Designing a minibinder against a Streptomyces ricin B lectin domain protein

The target was a ricin B lectin domain-containing protein from Streptomyces, possibly one domain of a longer chain. Its site consisted of several loops, a short strand and a little helix.

Target sequence: MLVTALAAAFALAAPGAGAAEPRSRAEAAPVKAAVGVGPFQVRNEGTGRCMGFPAGDDRTRVWNCTTEAYQLWDLVADGRGRYHMVTRRDGRCLAGYAQGPSGWATWLSTCDSSFSNVDQLWYVDPATQSGPARIANLFGRVLEPDRGWGGANESPVVTNDNQGLPNQKWTLKYIR

The starting minibinder, 73 residues long: MLPSKDIIKFVFEILDQEGDKLKVILFAYNKNEPDKPMTEKYMFVTPEELDAEVAEVKKQFPGVPVEVIDRRK

Co-folded model of the target and the binder:
């Protein structure tokens, strides 16, 4: 599709570690429980950090792992082996530009209840992903923290060509 | 594939330079949220490689405006 020759660019707006840690205090009404399995912490093997989308941020990133709602995800099956990844922060779905070239940042958008939006469908199996494994979209690209801007805490989560790297593997940890 | 056909604009922002490479963010906007980018791509590329990225976006999205903004300094 698009030219995929270049790795990710540096993230200009990456929040700093510790001092930029998202506030844990809930600012909005509680999110209704998802009709699926969870909640899961989604931990990156290569960085040891967790996928999250805190209030006031514009991108899904990896953070030092916590059990705050912005780092908790429910998996809602489409019945065909694919899942929505639904954030506990506000009930939106993880989306990635499925048909485009590699390297684009993921975002959150309103879940398509018909499961027809290919940008929101992920191959991730909660029954077997207790160890590190890829999370792939329908076009075979996998989730990873962006590598191009130095691998800092808060790197945006992008979709990229699968190379089997530790950064491209995630462990689901059920959080009671 | 509904979200990709809603893209209304691309903006390349050149943010910095280190040696012969530029730090660039490519923003994509859609009509649902025209005030902020739908998504972005981070690049650390030579000027020649940036020109190739711009050309490829124009080829894949004919008729969609593409801007290049130099914000260094």
């Amino acid at each position: 599709m698009l030219v995929t020759a270049l790795a990710a660019a540096f993230a200009l707006a990456a929040p700093g570690a510790g001092a930029a840690e998202p506030r844990s205090r809930a600012e909005a009404a509680p999110v209704k429980a998802a009709v699926g399995v969870g909640p899961f912490q989604v931990r990156n093997e290569g960085t040891g950090r967790c996928m999250g989308f805190p209030a006031g941020d514009d991108r899904t990133r990896v953070w030092n792992c916590t059990t705050e709602a912005y780092q908790l995800w429910d998996l809602v099956a489409d019945g065909r082996g694919r899942y929505h990844m639904v954030t506990r922060r506000d009930g939106r779905c993880l989306a990635g530009y499925a048909q485009g070239p590699s390297g684009w940042a993921t975002w959150l958008s309103t879940c398509d209840s018909s499961f027809s939006n290919v940008d929101q469908l992920w191959y991730v199996d909660p029954a077997t992903q207790s160890g590190p494994a890829r999370i792939a979209n329908l076009f075979g690209r996998v989730l990873e923290p962006d590598r191009g801007w130095g691998g800092a805490n808060e790197s945006p989560v992008v979709t990229n060509d699968n190379q089997g790297l530790p950064n491209q593997k995630w462990t689901l940890k059920y959080i009671r | 594939m509904l979200p990709s056909k809603d893209i209304i604009k691309f903006v390349f922002e050149i943010l910095d330079q280190e040696g012969d490479k530029l730090k660039v963010i490519l923003f994509a906007y859609n009509k649902n949220e025209p005030d902020k980018p739908m998504t972005e791509k981070y690049m650390f590329v030579t000027p020649e490689e940036l020109d190739a990225e711009v050309a490829e976006v124009k080829k894949q999205f004919p008729g969609v405006p593409v801007e290049v903004i130099d914000r260094r300094k």

All the complexes were modeled, and every binding outcome was a prediction drawn from them, not a measurement. Each mutant was compared with the template, the best design up to that point. Throughout, the replaced residues belonged to the binder and their contact partners to the target.

1. The first mutant changed Lys41 to Leu and Val57 to Ile. Lys41, on strand 3, had hydrogen-bonded to the Ser102 backbone and rested against Gly103 and Trp104; helical Val57 had no steady partner. With these replacements, predicted association deteriorated sharply. The binder could not be placed reliably, perhaps because leucine could not supply that hydrogen bond.

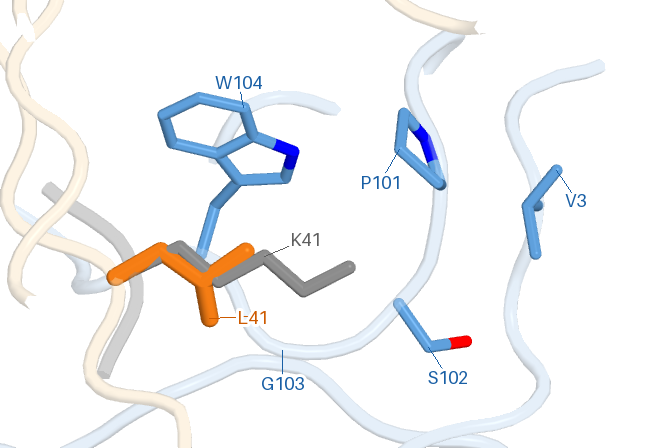
Lys41 to Leu near target Ser102 and Trp104, with the old side chain gray, the new one orange and the target blue. The close-ups each come from a single predicted structure, whose polar contacts are dashed; the text follows the consensus of the predictions, so the two can differ.

2. Also on strand 3 came Tyr42 to Ala and Val45 to Thr. Only the tyrosine had steady partners: Asp146, Trp149 and Pro156. The predicted outcome for engagement was a loss. No dependable complex emerged, possibly because alanine left that patch uncovered.

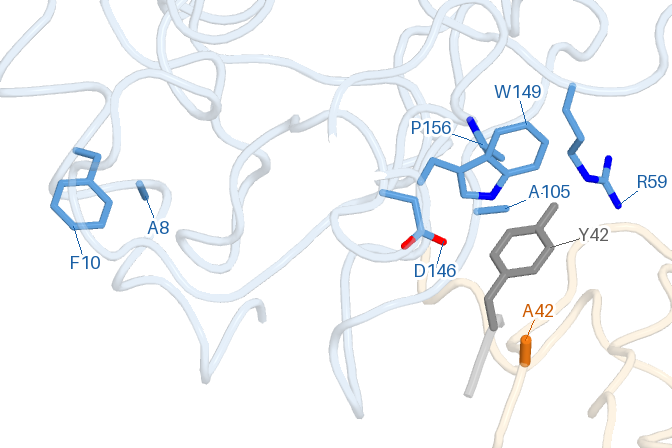
Tyr42 to Ala, with target Asp146, Trp149 and Pro156.

3. The helix received Glu53 to Trp and Gln60 to Phe. Glu53 had no steady contact, and Gln60 had grazed Pro101. Due to this pair, the modeled interaction was undermined. The binder's position became uncertain, leaving no contacts to explain why.

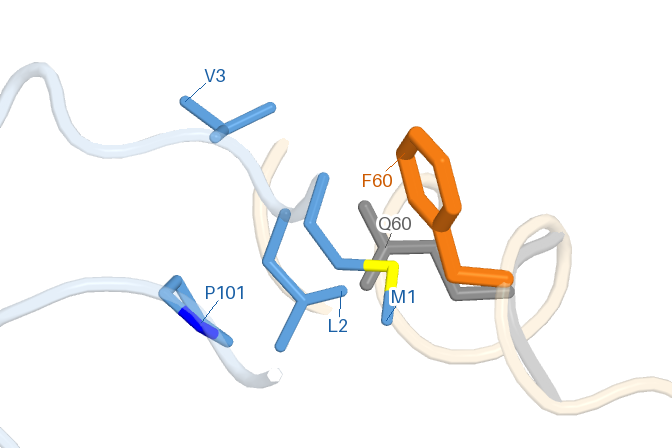
Gln60 to Phe, with target Pro101.

4. Met38 to Glu accompanied Glu49 to Asp. Met38, on strand 3, had touched Trp107 and bonded through its backbone to Arg59; helical Glu49 had no lasting partner. Binding was expected to stay level, and the template was retained. In a shifted pose, Glu38 kept both contacts and hydrogen-bonded to Tyr97, apparently without net benefit.

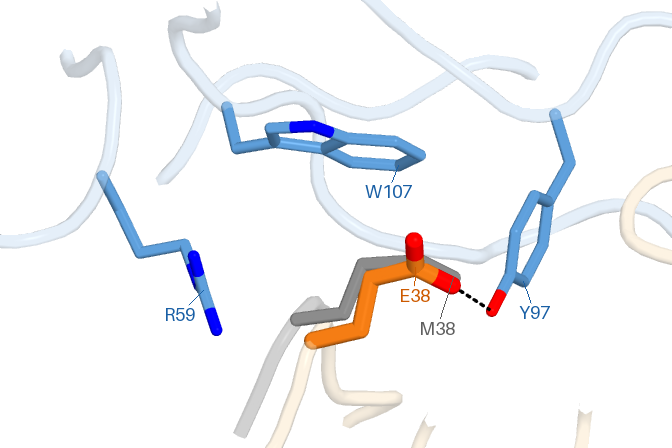
Met38 to Glu, with target Arg59, Tyr97 and Trp107.

5. Tyr42 to Met removed the ring lying against Asp146, Trp149 and Pro156, while Glu53 to Leu altered an unengaged helix position. In the predictions, this appeared to compromise binding severely. No trustworthy pose remained, suggesting that a flexible chain could not stand in for the ring.

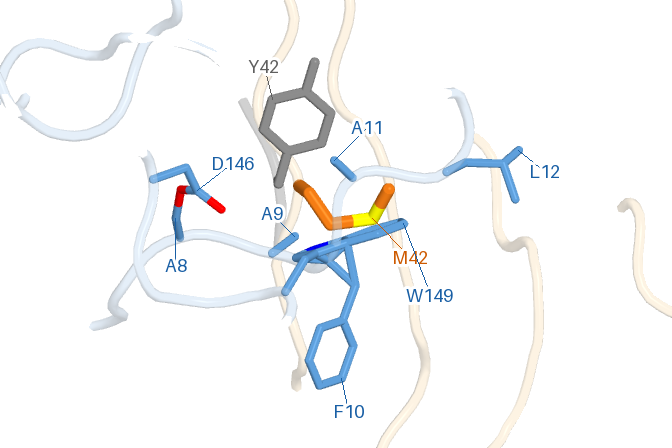
Tyr42 to Met, with target Asp146 and Trp149.

6. On the helix, Glu56 to Leu was paired with Gln60 to Phe. Glu56 had no steady partner, and Gln60 had only brushed Pro101. With these replacements, predicted association improved greatly, and this mutant became the template. Both new side chains met Pro101, and Phe60 also covered Gly100, plausibly shielding that loop from water. The binder shifted, drawing its Lys23 and Ile25 off target Trp149. Phe60 had also appeared in mutant 3, so its helical companions evidently mattered.

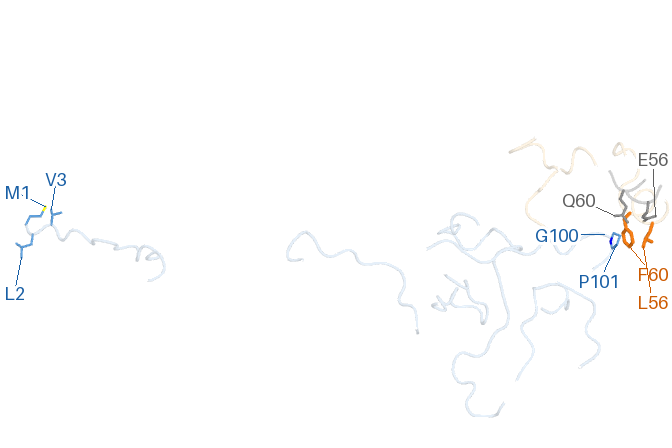
Glu56 to Leu and Gln60 to Phe, with target Gly100 and Pro101.

7. Next came Lys5 to Arg and Tyr42 to Arg. Lys5, in the N-terminal loop, had skimmed Tyr97 and Asp119; Tyr42 in this template lay against Pro156. The predicted outcome was a large loss. In a shifted pose, Arg42 reached Asp146, Trp149 and Pro156 but approached target Arg61, so charge repulsion was a likely cause.

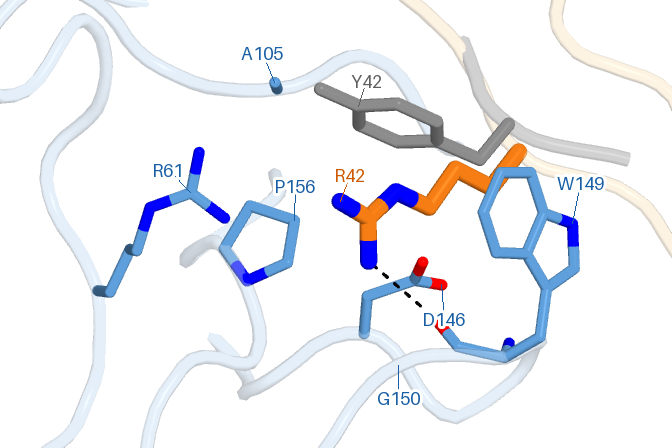
Tyr42 to Arg, with target Arg61, Asp146, Trp149 and Pro156.

8. Ala28 to Glu came with Met38 to Phe. Ala28, on strand 2, had touched Trp104, while Met38 had engaged Arg59, Tyr97 and Trp107. These changes badly undermined the computed interaction. No reliable arrangement was found; a charge beside Trp104 or a rigid ring at position 38 may have fitted poorly.

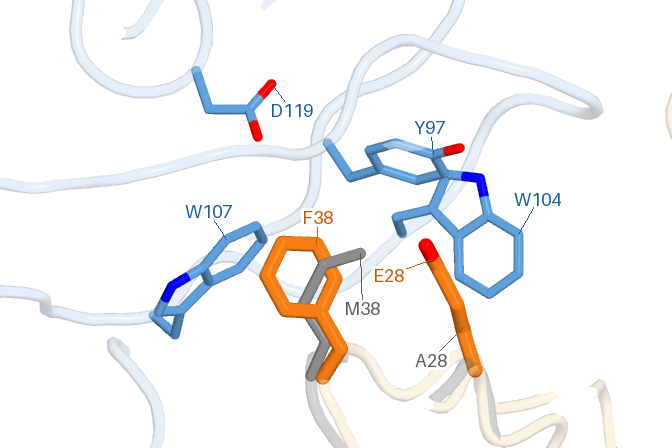
Ala28 to Glu and Met38 to Phe, with target Tyr97, Trp104 and Trp107.

9. Leu2 to Ile and Ala28 to Val followed. Leu2 had rested on Gln99 and Phe139, and Ala28 on Trp104. Binding was expected to fall far below that of the template. The complex was poorly defined, perhaps because side chains branching near the backbone crowded one or both spots.

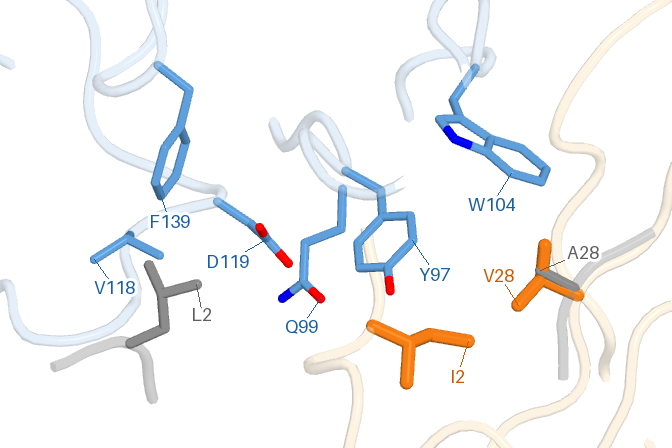
Leu2 to Ile and Ala28 to Val, with target Gln99, Trp104 and Phe139.

10. The N-terminal loop received Lys5 to Arg and Ile7 to Val. Lys5 had lightly touched Tyr97 and Asp119, and Ile7 had leaned on Tyr97. The pair appeared neutral in the predictions and was not kept. Val7 still met Tyr97 and Arg5 stayed peripheral, which pointed to Arg42 as the trouble in mutant 7.

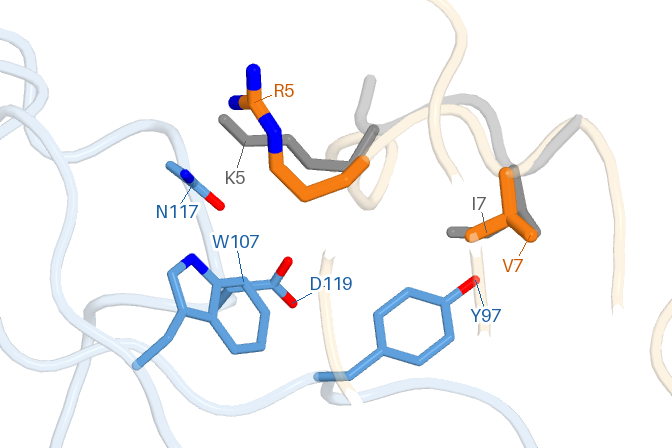
Lys5 to Arg and Ile7 to Val, with target Tyr97, Trp107 and Asp119.

11. Pro3 to Asn was combined with Leu26 to Ala. The loop proline had no steady partner; Leu26, on strand 2, had contacted Trp104. With this pair, modeled association improved greatly, giving a new template. Asn3 hydrogen-bonded to Asn117, Ala26 still touched Trp104, and the binder resettled, its Met1 meeting target Asp112 and its Leu2 backbone bonding to target Trp107. A freer loop, less bulk against Trp104, or both could have been responsible.

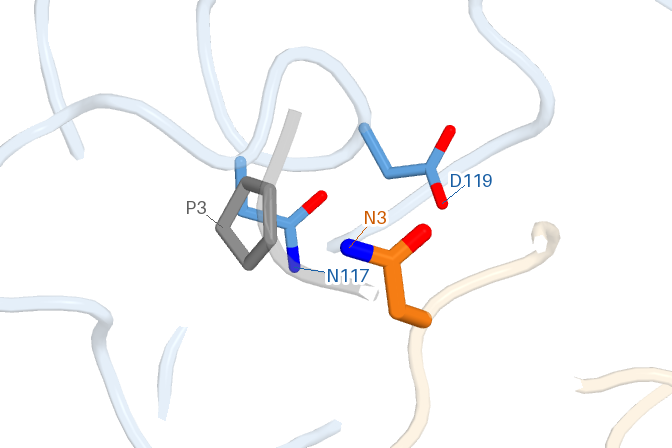
Pro3 to Asn, with target Asn117 and Asp119.

12. Then came Phe12 to Arg and Lys36 to Ala. Phe12, on strand 1, had grazed Trp104, and loop residue Lys36 had formed a salt bridge with Asp58. The computed outcome was a heavy loss. Arg12 still grazed Trp104 and Ala36 met Trp107, but the binder moved and its first two residues released Asp112 and Trp107. Losing the salt bridge probably contributed.

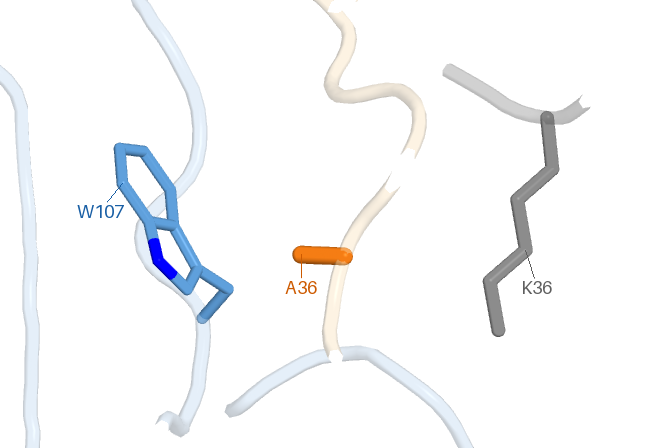
Lys36 to Ala, with target Trp107.

13. Glu40 to Pro accompanied Phe61 to Leu. Glu40, on strand 3, had made a salt bridge with Arg59 and a backbone-to-backbone hydrogen bond with Ala105; loop residue Phe61 had touched Tyr97. The predicted interaction was severely undermined. No credible pose resulted, plausibly because proline, lacking both charge and an amide hydrogen, disrupted the strand's pairing with the target.

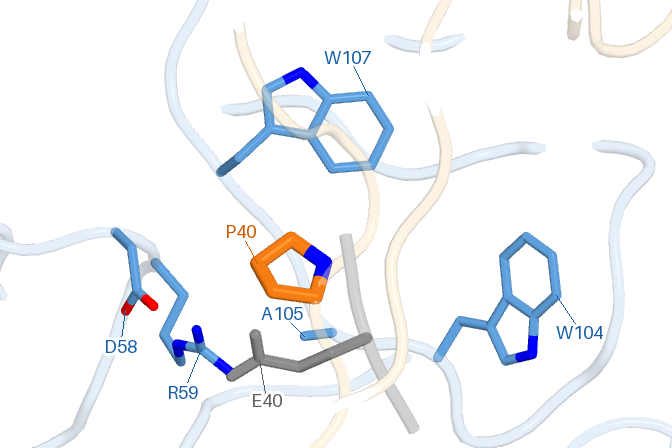
Glu40 to Pro, with target Arg59 and Ala105.

14. Ile7 to Phe and Ala26 to Val enlarged residues touching Tyr97 and Trp104, respectively. Binding was expected to decrease steeply relative to the template. Both kept their partners, but binder Leu2, Thr39 and Tyr42 lost target Trp107, Tyr97 and Trp149, respectively. The added bulk may have loosened the surrounding fit.

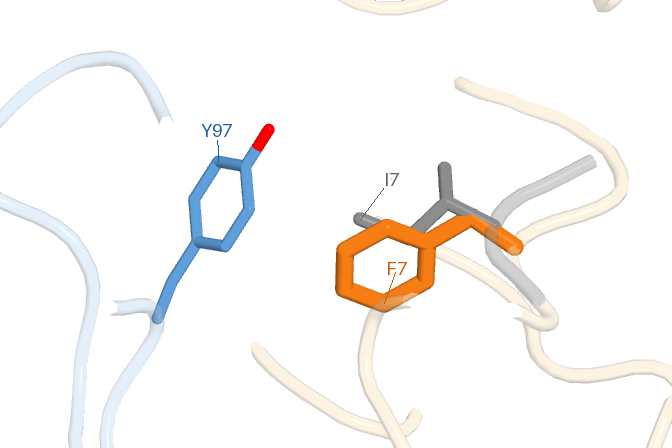
Ile7 to Phe, with target Tyr97.

15. Strand 3 received Met38 to Gln and Tyr42 to Val. Met38 had engaged Arg59 and Trp107, and Tyr42 had lain against Trp149. As modeled, the pair appeared to compromise binding. Gln38 preserved its contacts, whereas Val42 held none steadily, making the missing ring the likelier cause.

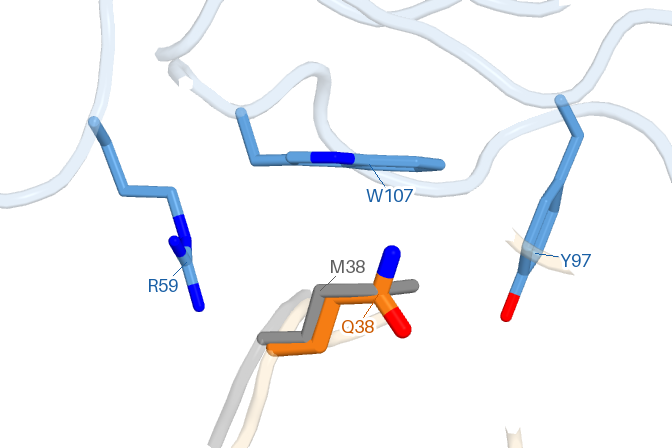
Met38 to Gln, with target Arg59 and Trp107.

16. Lys23 to Phe and Ile69 to Val altered positions on strands 2 and 4 that lacked steady partners. With these replacements, predicted association held, and the template stayed. Phe23 reached target Leu6, outside the main site, apparently to little effect.

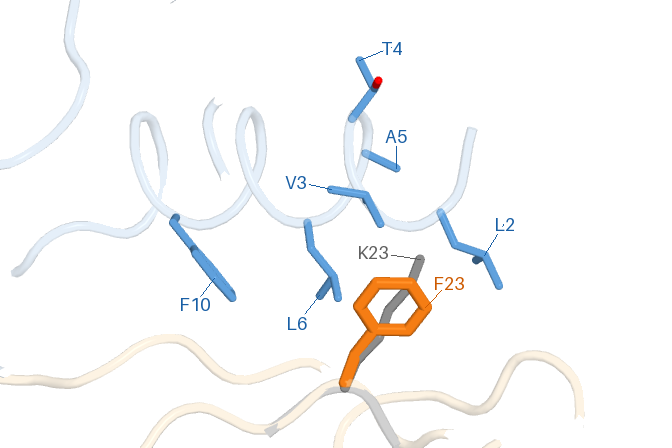
Lys23 to Phe, with target Leu6.

The best design overall was mutant 11, predicted to bind far better than the start. It carried Pro3 to Asn, Leu26 to Ala, Glu56 to Leu and Gln60 to Phe.

Its sequence: MLNSKDIIKFVFEILDQEGDKLKVIAFAYNKNEPDKPMTEKYMFVTPEELDAEVALVKKFFPGVPVEVIDRRK

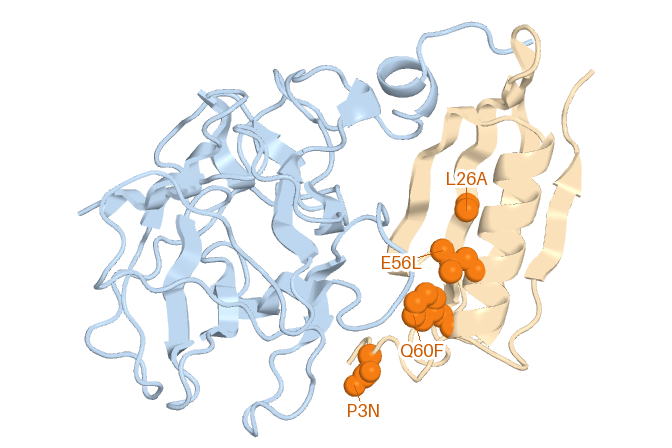
The final complex, with the target pale blue, the binder pale orange and side chains differing from the start as orange spheres.

Because replacements came in pairs, preferences at single positions remained inferences. The predictions favored an interface built on binder strand 3: Thr39 among target Tyr97, Trp104 and Trp107, an acidic residue 40 against Arg59, a lysine at 41 reaching the Ser102 backbone, and an aromatic residue 42 on Trp149. Around that core, they favored hydrophobic residues 56 and 60 over target Pro101, small residues 26 and 28 near Trp104, a hydrogen-bonding residue 3 beside Asn117, and a positive residue 36 facing Asp58. They disfavored binders with proline at 40, extra bulk at 26 or 28, or a small, flexible or positively charged substitute for Tyr42.